A histidine on a loop of the Halobacillus N-acetyltransferase marks the site addressed here, which also takes in several arginines, a lysine and a number of tyrosines. The binder is a helical minibinder of 80 residues. All structures and binding outcomes below are computed predictions, with no affinity measurements behind them.

Target sequence: MELKVQQIKPEQTYNLRHIILRPHQSFKACQYETDHDDNAFHIGAFHNDELVSVGSIYLESHPEFNKCKQYRLRAMATVEAFRNKGAGRAVVDFAEKIIKHHDGELLWCKGRTTVEEYYKKLGFKPFGEVFDYPPIGPHLIMYKKIQK

Starting binder sequence: EIDYEKLSDEELEKIIEEFKKNHGADFEEVVRFFEFVENTEATPEQESSIVDQYEEWYKKNGEAFRIFMSAMHELYRRRR

Predicted starting complex, target first:
């Protein structure tokens, strides 16, 4: 499967965010406040000119990590037909290139504990304690150091 | 901090009404969000997004939500 991965405008992510991640909410909820920040980057993977996977990174430090330039990964969404076929990896790999170009040192995200194997396959490691409070339940931080 | 046991029923009801006026639509989104979680076999991308969505809502509404829940709990306690 051949994918073309590139930086995209935040508006290009909204449809997949809505359909895949927030179908229960209005379209406006898919427009994040920080999407237009100079230090926010949005990534799309295309198959035959069709957008099939997205993800976004934001300059955001988590207080539990050592002092370093950190980006948070949010809003990954892959069209069902393209899941488990390398689209998510392609998005993350491109995000790492952007982070490296901007002298970033770490990429991190959060998820319920069920995401651990998925993000481990993408090269992330778990960090710290599992947090467990209703209504979310057990969730954790996943991180990946960015190689120079 | 607020001593909810010292508030009148009317004052507690005003707290609840204020929350509904200022946060009602956002609260309905939280309810729909939990229904989505309970009714789907969520993918890992969705499981990550669920945490982000709750954090986003809580960052905006969490203090008001705690105050609302405390007022509701006190009224419930009085009416049992």
């Amino acid at each position: 499967m051949e994918l073309k991965v590139q930086q995209i405008k935040p508006e290009q992510t909204y449809n997949l965010r809505h359909i895949i991640l927030r179908p229960h909410q209005s379209f406006k909820a898919c427009q994040y406040e920080t999407d237009h920040d100079d230090n926010a980057f949005h990534i799309g993977a295309f198959h035959n000119d069709e957008l099939v996977s997205v993800g976004s990174i934001y300059l955001e430090s988590h207080p539990e990590f050592n002092k370093c330039k950190q980006y948070r990964l949010r809003a990954m969404a892959t069209v069902e037909a393209f899941r488990n076929k390398g689209a998510g990896r392609a998005v993350v790999d491109f995000a790492e290139k952007i982070i490296k170009h901007h002298d970033g040192e770490l990429l991190w995200c959060k998820g319920r504990t069920t995401v651990e194997e998925y993000y481990k396959k993408l090269g992330f490691k778990p960090f710290g304690e599992v947090f467990d409070y209703p209504p979310i339940g057990p969730h954790l931080i996943m991180y990946k150091k960015i190689q120079k | 901090e607020i001593d909810y046991e010292k508030l009148s029923d009317e004052e507690l009801e005003k707290i609840i009404e204020e929350f509904k006026k200022n946060h009602g639509a956002d609260f309905e989104e939280v309810v729909r969000f939990f229904e989505f979680v309970e009714n789907t076999e969520a993918t890992p991308e969705q499981e990550s997004s669920i945490v982000d969505q709750y954090e986003e809502w809580y960052k905006k509404n969490g203090e008001a939500f705690r105050i609302f829940m405390s007022a509701m709990h006190e009224l419930y306690r009085r009416r049992r």

The starting binder, which is the initial lead, meets the target mainly through its second helix. Binder Glu45 hydrogen-bonds to target Thr78 and Tyr118, while binder Asp52, Glu55 and Glu56 form salt bridges among target Arg22, Arg72, Arg74 and Lys110. Binder Phe33 and Phe36, from the first helix, rest against the target's loop histidine, His24. Each design is built on the current lead, and its substitutions are kept only where stated.

Predicted result for S49R: a large setback. Binder Ser49, in the second helix, lies against target Leu21, and the arginine variant cannot be placed on the target with confidence. A long cationic side chain is plausibly unwelcome so near target Arg22.

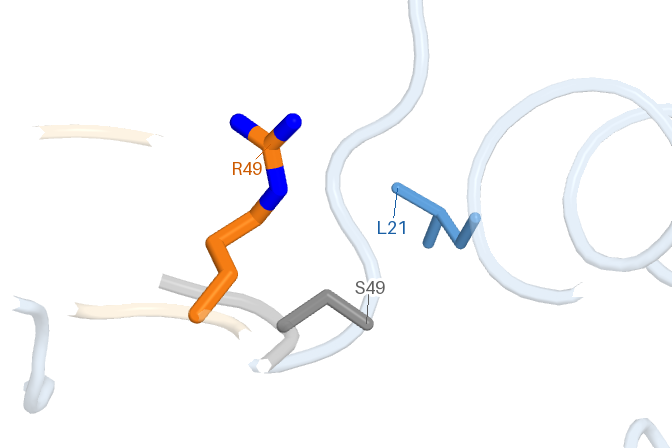
S49R near target Leu21, with the variant laid onto the earlier pose, the old side chain gray, the new one orange and target residues blue. Dashes in these pictures mark polar contacts in a single prediction; only those that persist from model to model count as bonds in the text.

E47Y with Y54I, compared with the current lead, is predicted to reduce affinity. In the lead, binder Glu47 forms a salt bridge with target Arg112, and binder Tyr54 lies across target Tyr133, Pro135 and Ile136. The variant yields no reliable complex. Losing either the charge or the aromatic surface at position 54 could be responsible.

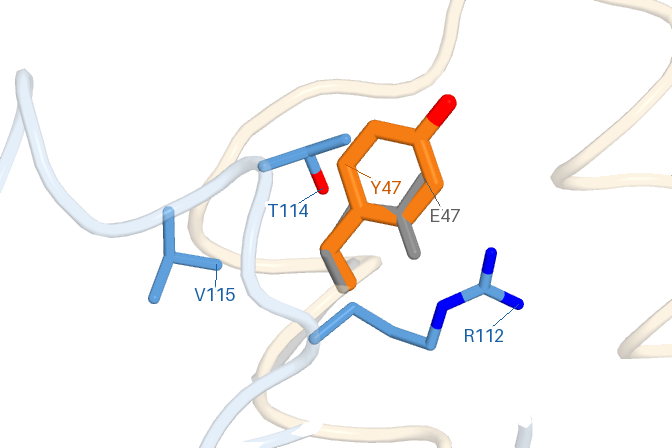
E47Y with target Arg112, Thr114 and Val115.

With S49F, the modelled affinity stays about where it was. The phenylalanine keeps the serine's contact with target Leu21 and also reaches Arg22, Cys30 and Tyr32. However, binder Asp52 loses its salt bridge to target Arg74, which may offset the added packing. Since a ring fits here, bulk alone is unlikely to explain the arginine result.

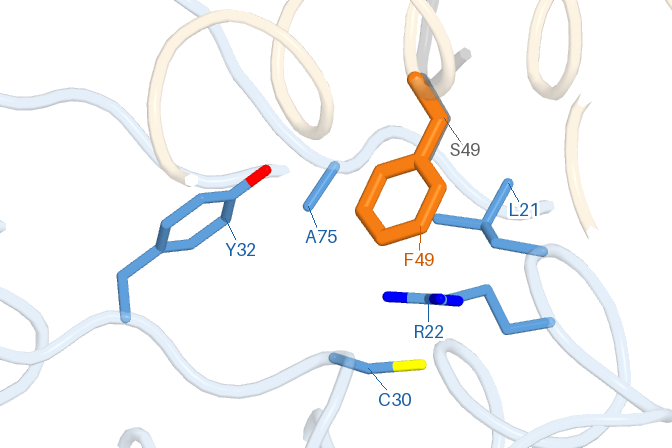
S49F with target Leu21, Arg22, Cys30, Tyr32 and Ala75.

The V51T mutant is expected to bind more avidly than the current lead, and it becomes the new lead. Binder Val51, in the second helix, sits against the target strand residues Lys110, Gly111, Arg112 and His139. Threonine stays against Lys110 and His139 and adds a hydrogen bond to the histidine. A hydroxyl on the same branched frame appears to suit this polar surface, even though binder Glu47 and Ser48 lose hydrogen bonds to the target backbone.

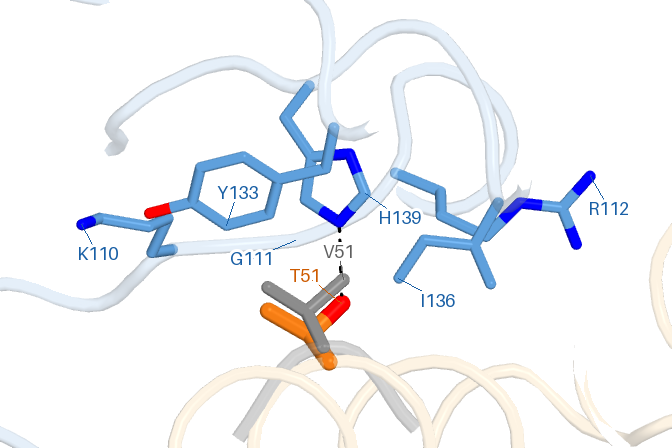
V51T with target Lys110, Gly111, Arg112 and His139.

Predicted affinity for the Q46W variant goes down sharply. Binder Gln46, early in the second helix, touches target Ile20 and hydrogen-bonds to its backbone. No dependable binding mode emerges with tryptophan, whose rigid ring probably cannot reproduce the bond made by the flexible amide.

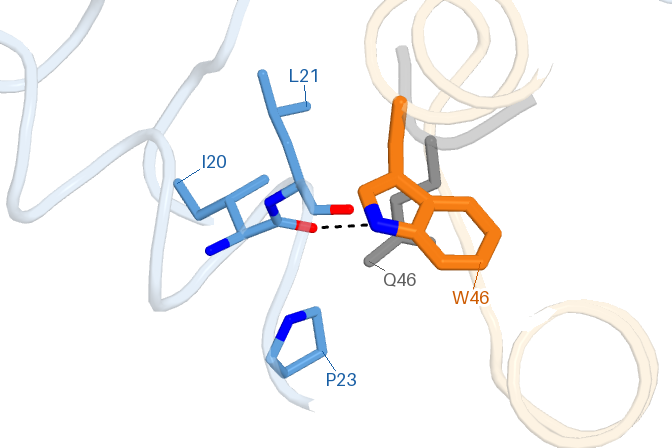
Q46W with target Ile20, Leu21 and Pro23.

After Y54W, the binder is predicted to hold the target more loosely than the current lead does. In that lead, binder Tyr54 contacts target Tyr133, Pro134 and Ile136 and hydrogen-bonds to the Pro134 backbone. Tryptophan covers a similar patch but lacks that bond, and binder Glu55 loses polar links to target Arg74 and Tyr133. The phenol seems to offer more than aromatic surface alone.

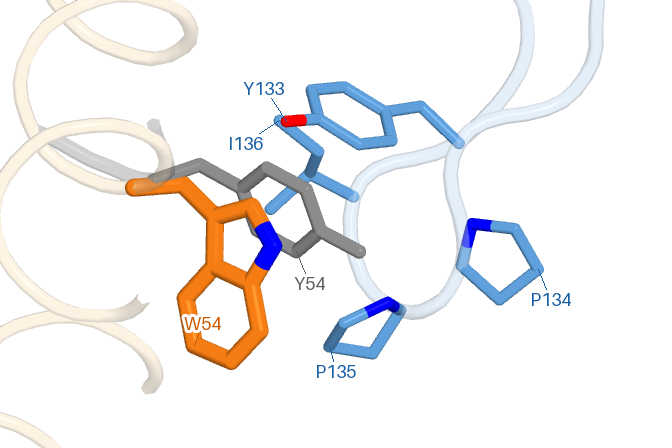
Y54W with target Tyr133, Pro134, Pro135 and Ile136.

Computed result for Q46V with S49F: a large setback. Binder Gln46 and Ser49 hydrogen-bond to the backbones of target Ile20 and Leu21 in the current lead. Neither new side chain can do so, and the complex is no longer confidently modelled. S49F was neutral earlier, which casts suspicion on Q46V, although that comparison used a different lead.

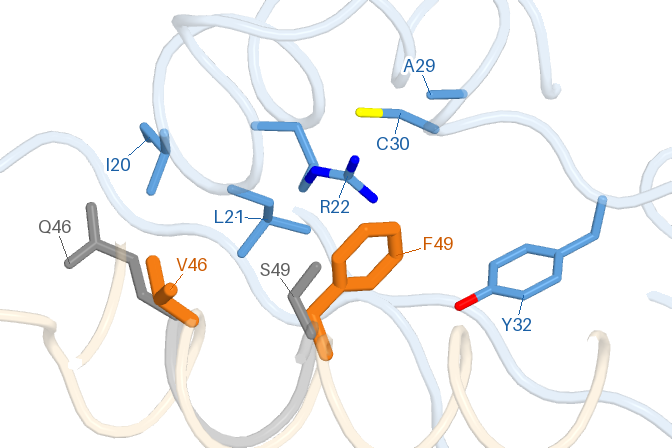
Q46V and S49F with target Ile20, Leu21, Arg22, Cys30 and Tyr32.

Y54D is predicted to reduce affinity greatly relative to the current lead. Aspartate removes the ring that lies on target Tyr133, Pro134 and Ile136, and is probably too short to reach the Pro134 backbone. No trustworthy structure results. The milder loss with tryptophan suggests that this patch favors a large aromatic partner.

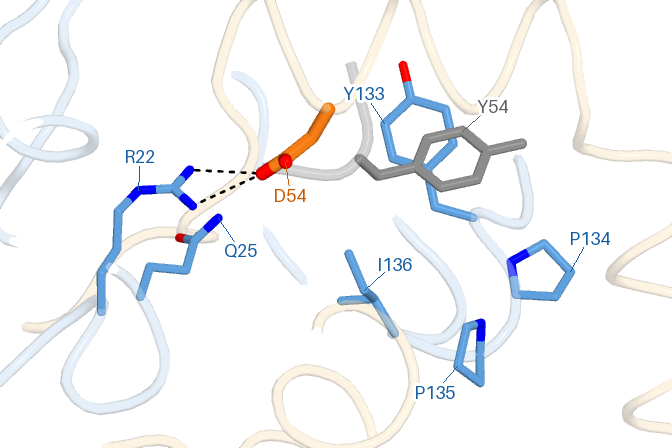
Y54D with target Tyr133, Pro134, Pro135 and Ile136.

With E45W, the computed affinity falls steeply. Binder Glu45 nestles against target Met76, Ala77, Thr78 and Tyr118, hydrogen-bonding to Tyr118 and to both the backbone and side chain of Thr78. The variant has no well-defined placement. An indole cannot accept hydrogen bonds as a carboxylate does, and it may also be too large for this niche.

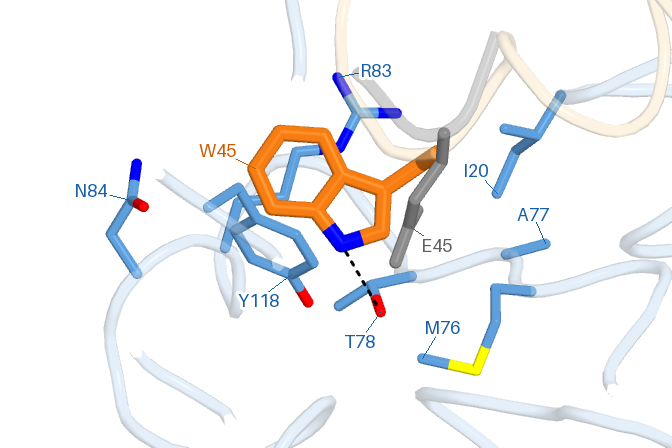
E45W with target Met76, Ala77, Thr78 and Tyr118.

The T51D mutant is expected to bind far less avidly than the current lead. Binder Thr51 contacts target Lys110 and hydrogen-bonds to His139, whereas aspartate gives no reliable complex despite the nearby lysine. Possible causes are the loss of threonine's branched shape and the cost of partly burying a charge.

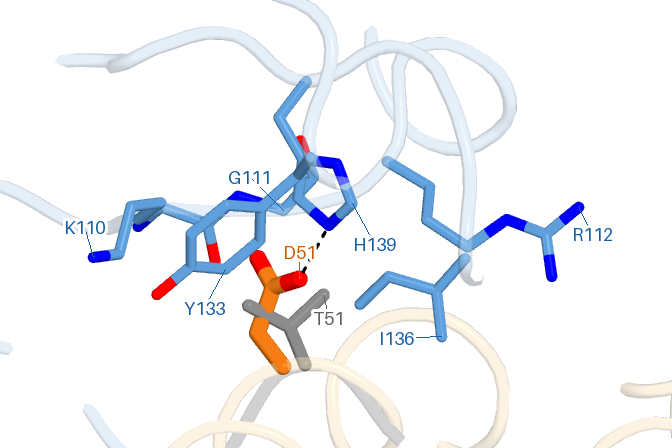
T51D with target Lys110, Gly111, Arg112 and His139.

Predicted affinity for the variant carrying F34L and E55Y goes down markedly. In the first helix, binder Phe34 only grazes target Pro135, and leucine makes fuller contact. Binder Glu55 forms salt bridges with target Arg72, Arg74 and Lys110 and a hydrogen bond with Tyr133, whereas tyrosine merely leans on Lys110. Losing this charged network is the likelier cause, although neither substitution is tested alone.

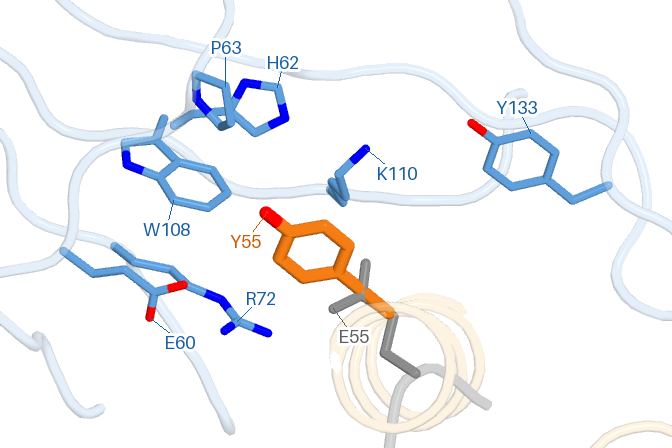
E55Y with target Arg72, Trp108, Lys110 and Tyr133.

After T51N, the modelled binder holds the target much more loosely than the current lead does. Asparagine replaces the threonine that meets target Lys110 and His139, and its own contacts cannot be assigned with confidence. Because it is neutral, charge alone cannot explain the losses at this position. Valine and threonine both fare better, suggesting a preference for a compact, beta-branched side chain.

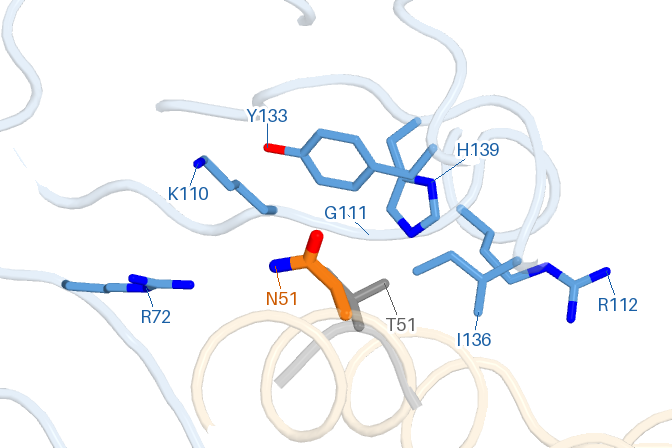
T51N with target Lys110, Gly111, Tyr133 and His139.

Predicted result for T43W with P44L: a large setback. Binder Thr43, in a loop, touches target Arg83, and binder Pro44 begins the second helix against target Val115 and Tyr118. The variant finds no convincing position on the target. Added bulk or an altered start to the helix could be at fault, and the two substitutions cannot be separated.

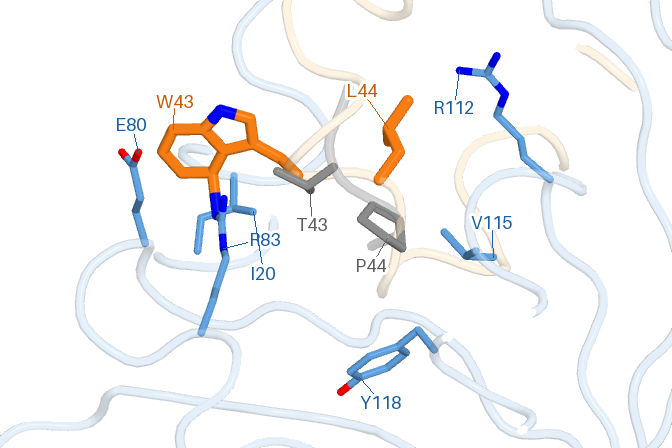
T43W and P44L with target Arg83, Val115 and Tyr118.

S48T with W57F is predicted to enhance affinity greatly, and both substitutions join V51T in the new lead. Binder Ser48 hydrogen-bonds to target Tyr119, whereas threonine packs against that ring. Binder Trp57, further along the second helix, has no consistent target contact, and phenylalanine just brushes target Gln25. In the first helix, binder Arg32 gains packing and a hydrogen bond with target His24, and binder Phe36 reaches target Pro23. The extra methyl may improve the fit, or the smaller ring may let the helices settle differently, so credit belongs to the pair.

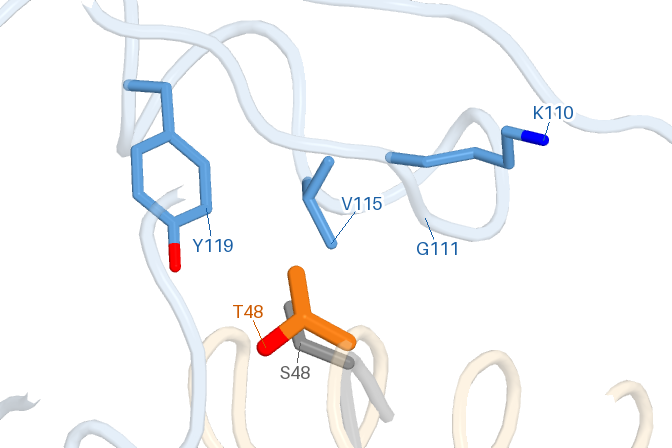
S48T with target Lys110, Gly111, Val115 and Tyr119.

With E29S, the predicted affinity falls sharply. Binder Glu29, in the first helix, makes a backbone hydrogen bond to target Gln25, and serine also bonds to Gln25, so the local contact explains little. Elsewhere, binder Arg32 leaves target His24 and binder Phe36 leaves target Pro23. These losses may outweigh new packing by binder Phe27, Phe33 and Phe34.

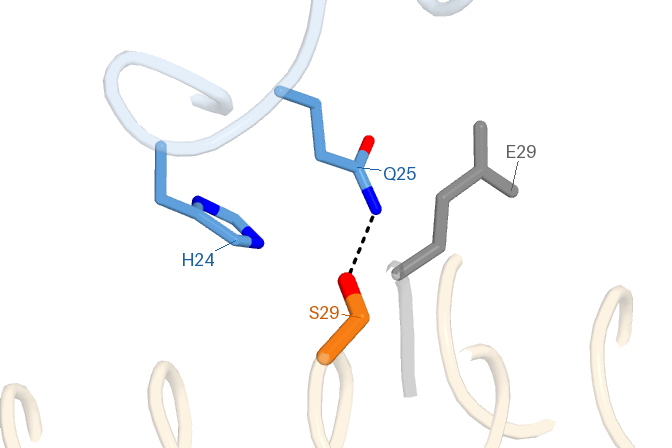
E29S with target His24 and Gln25.

The mutant combining R32K and S49D is expected to bind about as well as the current lead, which is retained. Binder Asp49 keeps the contact with target Leu21 and adds a salt bridge to target Arg22 and a hydrogen bond to target Tyr32. Binder Lys32 only skims target His24 and Gln25, lacking the arginine's bond to the His24 backbone. The gain and the loss may cancel.

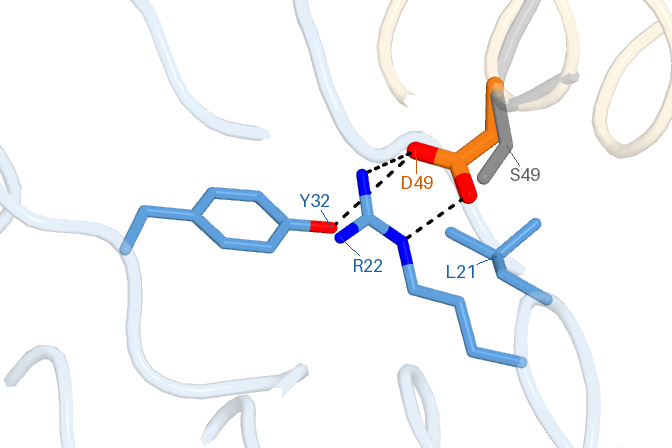
S49D with target Leu21, Arg22 and Tyr32.

Computed affinity for the variant carrying E29S and S70N goes down. Binder Ser29 makes only glancing contact with target His24 and Gln25, and binder Arg32 again leaves His24. In the third helix, binder Ser70 lightly touches target Pro134 and Pro135, while asparagine has no steady partner. The contacts do not explain why the loss is milder than with E29S alone.

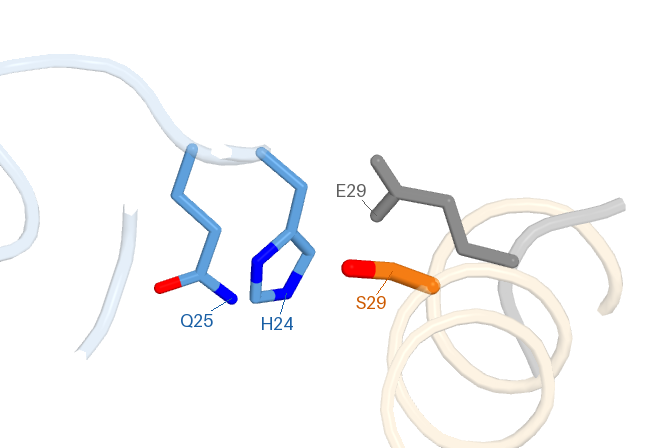
E29S near target His24 and Gln25, with the old binder laid onto the new pose.

After E29S and R66Q, the binder is predicted to hold the target more loosely than the current lead does. Binder Ser29 hydrogen-bonds to target Gln25, while binder Gln66, in the third helix, gives up the arginine's faint contact with target Pro134. Binder Glu38 gains a salt bridge to target Arg112, but binder Arg32 separates from target His24. That separation recurs in every E29S design and may contribute to each loss.

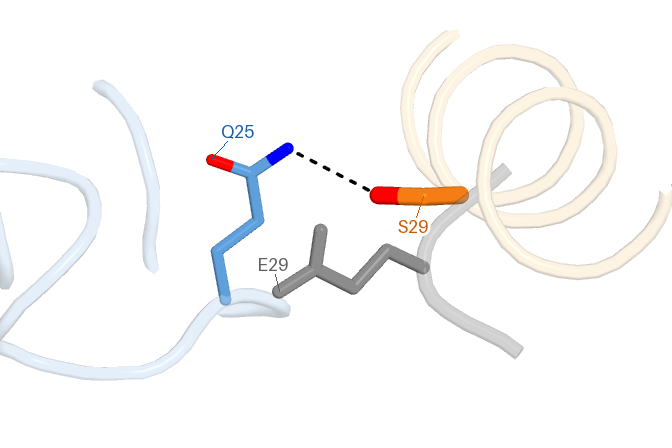
E29S with target Gln25.

The best design overall carries S48T, V51T and W57F. It is predicted to bind far better than the starting binder, and its interface is modelled with confidence.

Final binder sequence: EIDYEKLSDEELEKIIEEFKKNHGADFEEVVRFFEFVENTEATPEQETSITDQYEEFYKKNGEAFRIFMSAMHELYRRRR

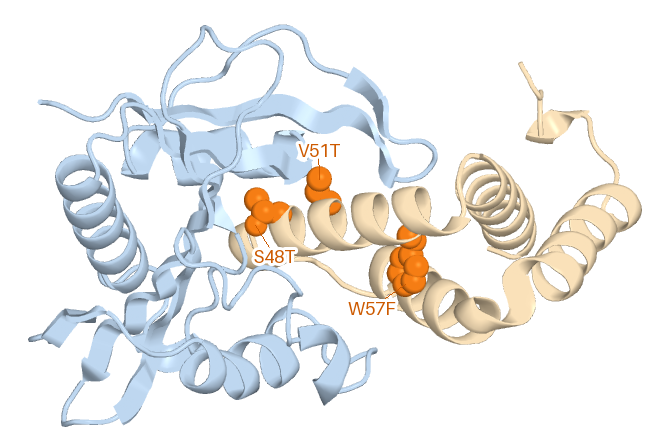
The final complex, with the target pale blue, the binder pale orange and the side chains that differ from the start as orange spheres.

The predictions favor a binder whose second helix presents acidic side chains to this basic site. Binder Glu47 pairs with target Arg112, Asp52 with Arg72 and Arg74, Glu55 with Arg72 and Lys110, and Glu56 with Arg22. They also favor specific hydrogen bonds, from binder Glu45 to target Thr78 and Tyr118 and from binder Gln46 to the backbone of target Ile20. Binder position 51 does best with threonine, which is small, branched and able to bond to target His139. Position 54 does best with tyrosine, which offers both a ring and a hydroxyl to the patch around target Pro134. Binder Thr48 and Phe57 are favored together, as is keeping Glu29, with Arg32 and Phe36 set against the target's His24 loop.

Binder position 49 is more permissive, accepting phenylalanine, or aspartate alongside R32K, but not arginine. The predictions also disfavor tryptophan at binder positions 45, 46 and 54, aspartate or asparagine at 51, aspartate at 54 and serine at 29. Paired substitutions argue more tentatively against bulkier residues at 43 and 44, valine at 46, and tyrosine in place of the glutamates at 47 and 55.